The site on this MerR-family DNA-binding transcriptional regulator from Alphaproteobacteria posed a problem of mixed chemistry. Its helices presented a long stretch of aliphatic and aromatic side chains, interspersed with lysines, glutamates and glutamines. A binder had to cover the nonpolar surface while leaving the polar groups with water or a suitable partner.

Target sequence: MKIGELAEATGLTRDTIRFYERNGLIKSEAGKQATNSYRDYPEELVFRLNIIQQARDAGVSVSDIKAIFDALDGSCDPADAKLVVAEKIAELEASKQQIESTIAFFKQQLANL

Starting design, a helical minibinder of 75 residues: SMYEVLVFVLKIAIHVKSVDETLDDMLEVYENNAEDFTADDIEDSIDQAEELKEDTEKKIRKAKRIRREMFGEDN

Modelled complex:
Amino acid sequence: MKIGELAEATGLTRDTIRFYERNGLIKSEAGKQATNSYRDYPEELVFRLNIIQQARDAGVSVSDIKAIFDALDGSCDPADAKLVVAEKIAELEASKQQIESTIAFFKQQLANL
Amino acid sequence: SMYEVLVFVLKIAIHVKSVDETLDDMLEVYENNAEDFTADDIEDSIDQAEELKEDTEKKIRKAKRIRREMFGEDN
């Protein structure tokens, strides 16, 4: 599909889509005609852009998204993918500890009423 | 597939950020309104945090399953 159709399907601006392409988060294909420089965007990019946008809205940096894609999306060393998953488990465990501390804080406040 | 793992890893990053923000917001609301916070308000905060903990635990279990299936559990 053309960039305008992709923008409509995702709700993103053309500039945002081009920004993600410049940063290596998505990849377009050359047009089929030699004199036509307009890029073709595969339909599966709709889902990929929606996930990228969700991460961006949550405050995940473009460089962090790219690092995840580079580790998992290509023919990269399986050891790199293993490390990314291990890092995410550690981040989730840290988040769990923060939640537990917050629960303990509120339980203490409740007990002091 | 590796694409499904990629999507899940991004959802973890989103979740971790959301946890940080939700906890910060909960504590800020409490600190700014502590004198007016009822026992019911505190219990609602605990219930919200417990639900967030359960969601986090589900993601940990799924991430560990993916690690086992892709790389073997002994590594």

Structures and outcomes alike were computed, so each verdict reflects a predicted interface and no measured affinity. Each mutant was compared with the parent, meaning the best design up to that point.

The mutation S45Y replaced a serine in the binder's second helix that lay against target F106. Predicted binding was essentially unchanged. The tyrosine met the same phenylalanine, while binder E50 gained a salt bridge to target K107 and binder L52 lost touch with target I99. The larger ring had found no new partner, which may explain why it added nothing.

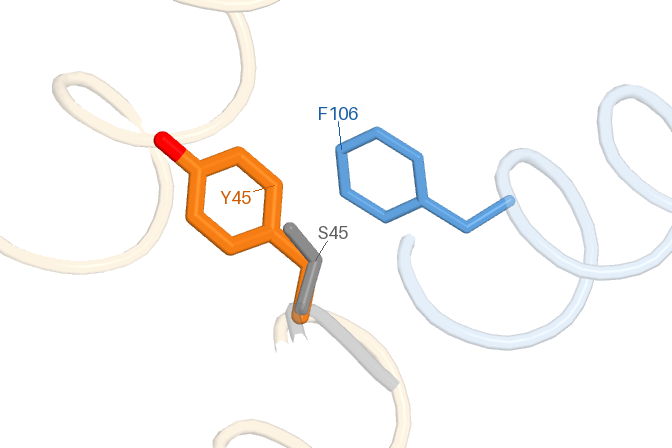
S45Y beside target F106, with the old side chain in gray, the new one in orange and target residues in blue. Dashes in these pictures mark polar contacts in a single prediction; some don't hold up in repeat predictions, and the text doesn't count them.

In the first helix, I12V shortened an isoleucine that touched target K88 and L92. The mutation was predicted to be tolerated. Valine reached both residues, suggesting that the extra carbon of isoleucine contributed little.

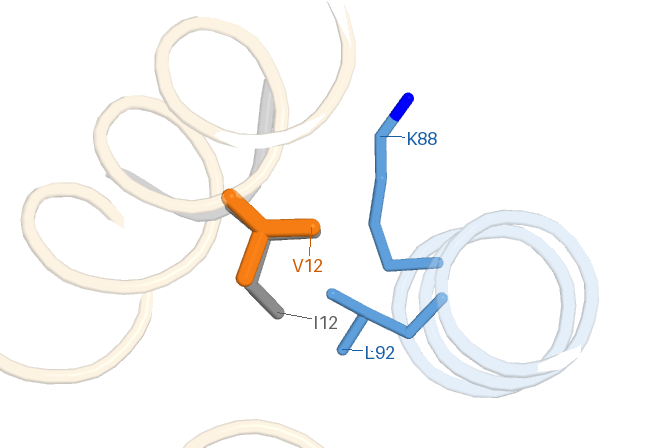
I12V with target K88 and L92.

I12S exchanged the same isoleucine, beside target K88 and L92, for a small polar residue. By the model, this mutant was about as likely to bind as the parent. Serine kept only the contact with L92. Together with the valine result, this implied that the position depended little on hydrophobic bulk.

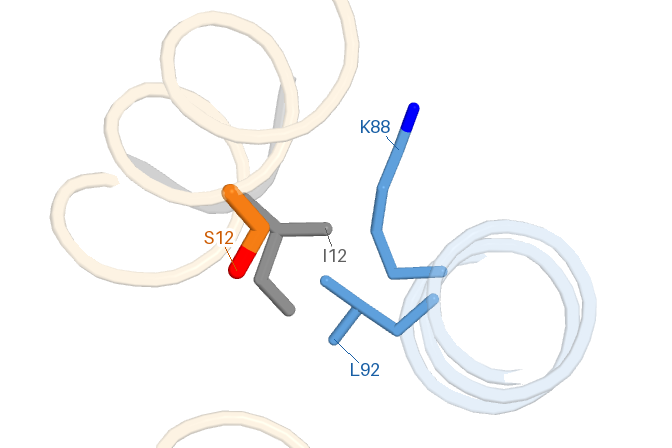
I12S with target K88 and L92.

One turn along, V16T put a hydroxyl in place of a methyl on a valine that rested against target E91. Neither a gain nor a loss was predicted. Threonine retained E91 and also reached target L92, its similar branched shape probably letting it fill much the same space.

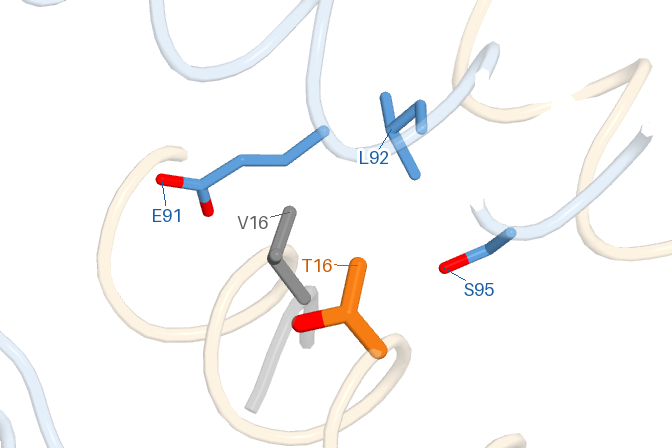
V16T near target E91, L92 and S95.

M2W introduced a bulky aromatic ring at the start of the first helix, where methionine contacted target L72. The exchange was expected neither to help nor to hurt. Tryptophan touched target A81 instead, apparently trading one nonpolar contact for another of similar worth.

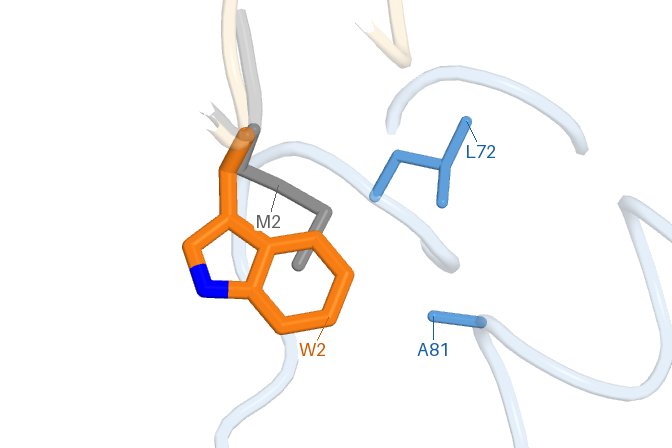
M2W with target L72 and A81.

E43R reversed the charge of a second-helix glutamate that leaned on target L110. The model treated the reversal as neutral. Arginine lay against the same leucine, and since neither residue formed a salt bridge with the target, the sign of the charge presumably mattered little.

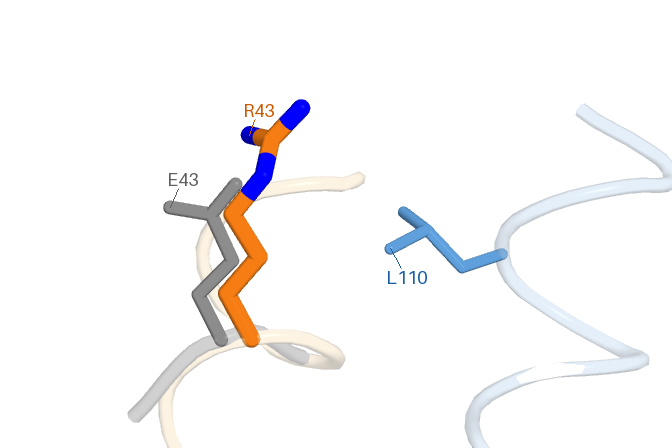
E43R beside target L110.

V19K placed a long, charged side chain in the first helix, where valine had touched target I99. Lysine was predicted to be tolerated. It kept that contact and formed hydrogen bonds to target S95 and Q98, although binder V9 and V16 parted from target L72 and E91, respectively. The new bonds may only have repaid those losses and the cost of drawing polar groups out of water.

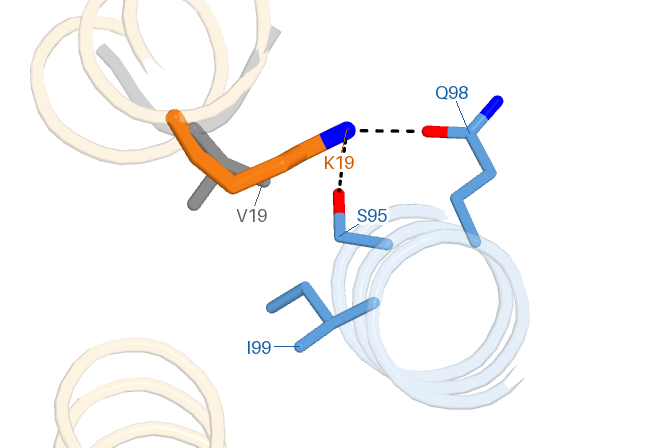
V19K with target S95, Q98 and I99.

L23M altered a first-helix leucine that sat among target Q98, I99 and T102. The prediction stayed about level, and the starting design remained the parent. Methionine touched the same residues, as might be expected of a flexible nonpolar side chain of similar volume.

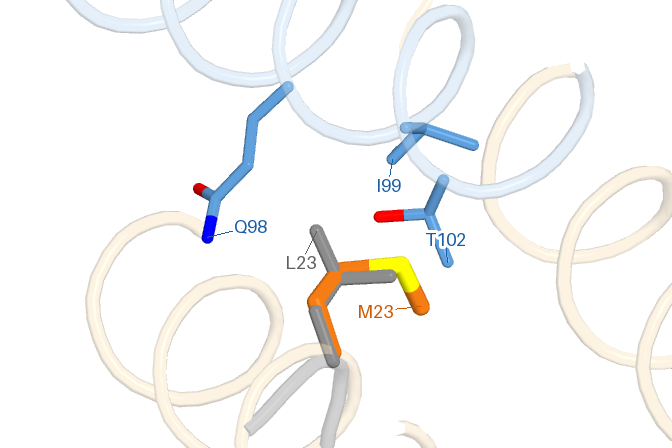
L23M with target Q98, I99 and T102.

I42L moved the branch point of a second-helix isoleucine that contacted target F106, Q109, L110 and L113. The result was a predicted gain, and this mutant became the parent. Leucine kept the same partners, while farther away binder K11 reached target I51 and binder E73 reached target K82. The local contacts did not explain the gain. Leucine may have fitted this largely nonpolar patch better, or its greater preference for helices may have steadied the binder.

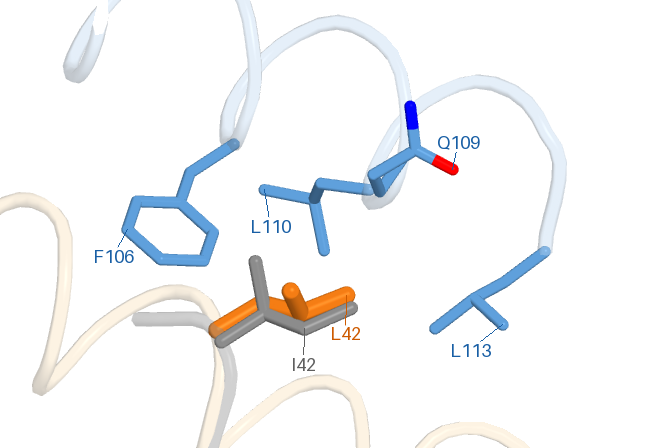
I42L among target F106, Q109, L110 and L113.

On the I42L parent, L10F enlarged a first-helix leucine surrounded by target I51, I65, I68 and F69. This mutant was less likely to bind, by the model. Phenylalanine kept those partners and added target A55, but neighboring contacts were rearranged, with binder V5 and V9 both losing target L72. The ring may have been too large for the hydrophobic pocket, shifting the helix in order to fit.

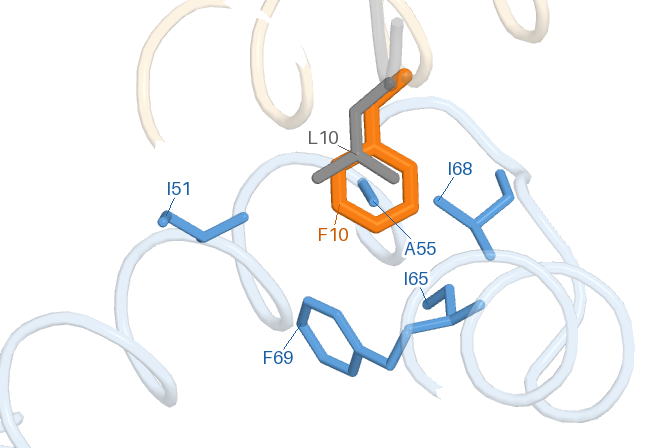
L10F among target I51, A55, I65, I68 and F69.

L52I substituted an isomer for the second-helix leucine that touched target I99. The mutation was predicted to be damaging. Isoleucine still met I99, so the contacts offered no explanation. As at binder position 42, the model preferred leucine, perhaps because branching next to the backbone restricts how a side chain can sit in a helix.

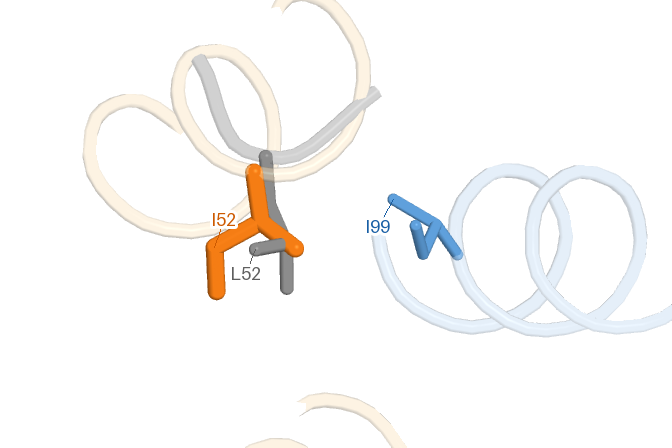
L52I beside target I99.

L23Q brought an amide to the position where leucine contacted target Q98, I99 and T102. A predicted loss followed. Glutamine stayed against I99 and formed a hydrogen bond to T102, but no longer touched Q98. Since methionine had been tolerated here, the likely cause was polarity, with the hydrogen bond failing to make up for partial burial of the amide.

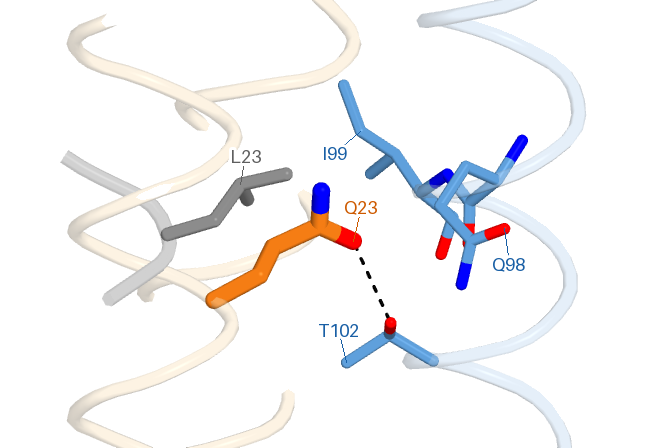
L23Q with target Q98, I99 and T102.

In the binder's C-terminal loop, E73F replaced a glutamate that formed a salt bridge with target K82. The change was expected to hurt. Phenylalanine made no lasting contact with the target, so the mutant had given up a charge pair and probably left a hydrophobic ring exposed in return.

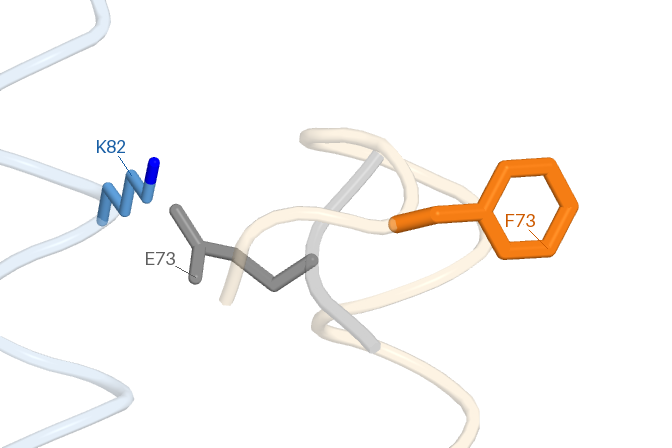
E73F near target K82.

Y3K exchanged a first-helix tyrosine, which lay against target F47, for lysine. The mutation was predicted to be advantageous and was carried forward, making Y3K/I42L the parent. Lysine had no persistent target partner, and the salt bridge between binder E73 and target K82 disappeared, so the contacts did not account for the gain. A charged residue may simply have suited this end of the helix better than a ring. The result also suggested that the missing salt bridge was not the whole reason for the E73F loss.

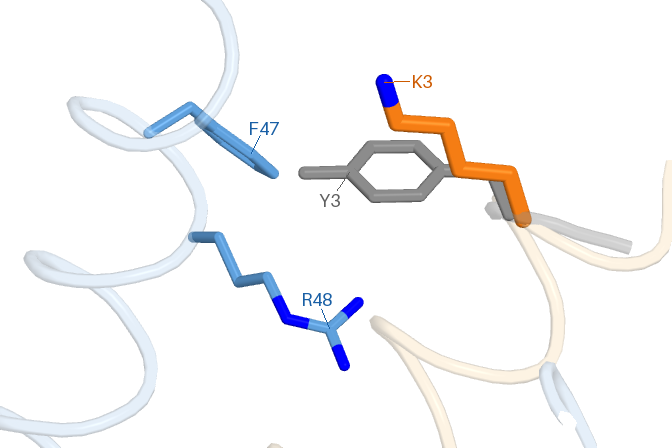
Y3K near target F47 and R48.

I14M removed the branch from a first-helix isoleucine that touched target Q54, A55 and A58. The mutant was about as likely to bind as its Y3K/I42L parent, by the model. Methionine covered the same residues, suggesting that this patch accepted either nonpolar shape.

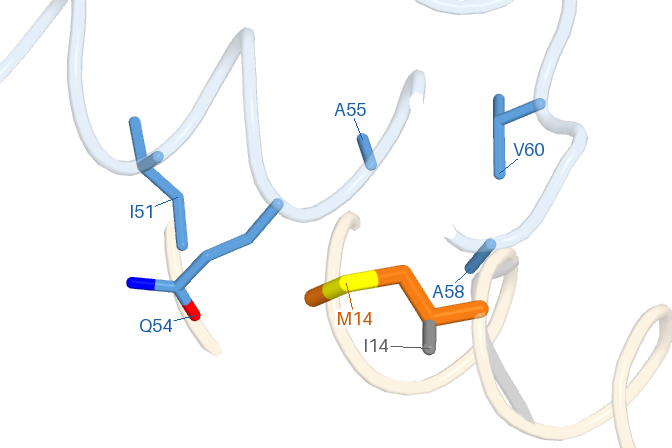
I14M with target I51, Q54, A55, A58 and V60.

A63N put a larger, polar side chain in the second helix, where alanine sat against target I89. The outcome was a large predicted loss. Asparagine only grazed target I89 and L92, and contacts shifted along both binder helices: binder A13, K53 and K59 lost target V60, K96 and L92, respectively, while binder H15 and V16 picked up L92. The amide probably lacked both room and a polar partner, disturbing the way the binder was seated.

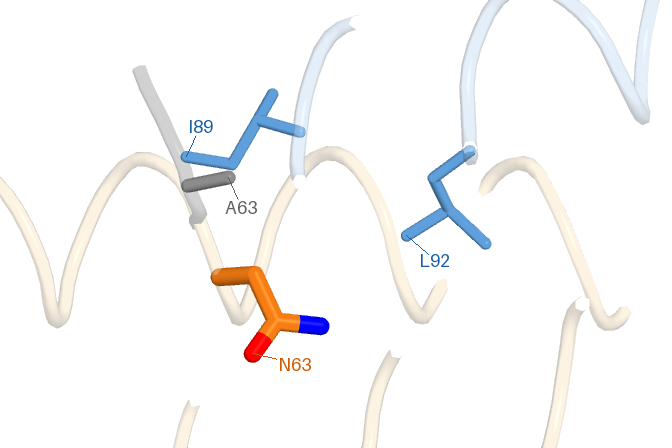
A63N with target I89 and L92.

A49L enlarged another second-helix alanine, this one in contact with target I103. Predicted binding hardly moved, and the parent was retained. Leucine spread across target I99, T102, I103 and F106. There was evidently space for it, but the wider contact may have been offset by crowding among neighboring side chains.

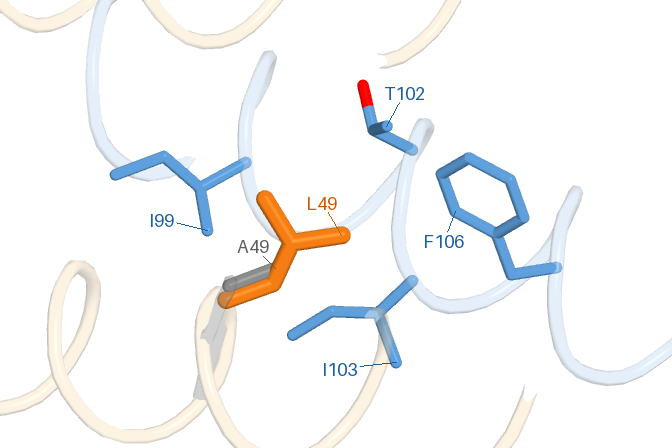
A49L among target I99, T102, I103 and F106.

The best design overall was Y3K/I42L, which had a confidently modelled interface and represented a large predicted gain over the starting design.

Final sequence: SMKEVLVFVLKIAIHVKSVDETLDDMLEVYENNAEDFTADDLEDSIDQAEELKEDTEKKIRKAKRIRREMFGEDN

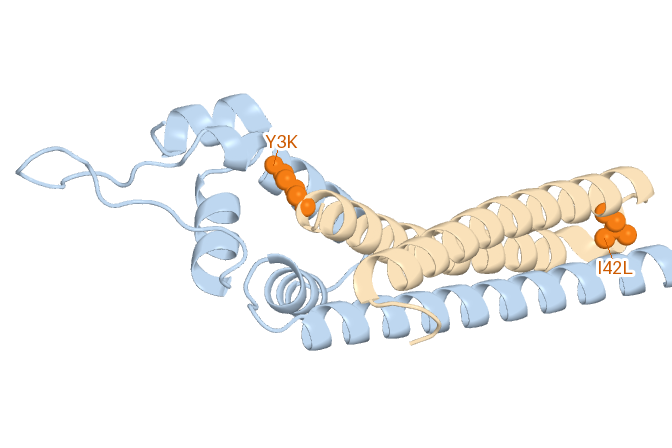
The whole final complex, with the target in pale blue, the binder in pale orange and the side chains changed by Y3K/I42L as orange spheres.

Taken together, the predictions favored two helices presenting a long, mostly nonpolar face to this target. On the first, binder L6, V9 and L10 covered the patch formed by target I51, I65, I68, F69 and L72, with leucine preferred to phenylalanine at position 10. Binder position 23 was best kept nonpolar, as leucine or methionine, against target I99 and T102. Binder M26, L27, Y30, L42 and I46 gathered around target F106, although only position 42 of these was varied. On the second helix, leucine was favored over isoleucine at positions 42 and 52, and a small alanine was strongly favored over asparagine at position 63, opposite target I89. Salt bridges from binder E50, K53, E57 and K64 to target K107, E100, K96 and E93, respectively, accompanied this face, but their contributions were not tested.

The model preferred lysine to tyrosine at binder position 3 and allowed latitude at positions 2, 12, 14, 16, 19, 43, 45 and 49, where added contacts or hydrogen bonds brought no predicted benefit. It disfavored aromatic bulk at position 10, polar amides at positions 23 and 63, branching next to the backbone at positions 42 and 52, and a hydrophobic ring in place of the loop glutamate at position 73.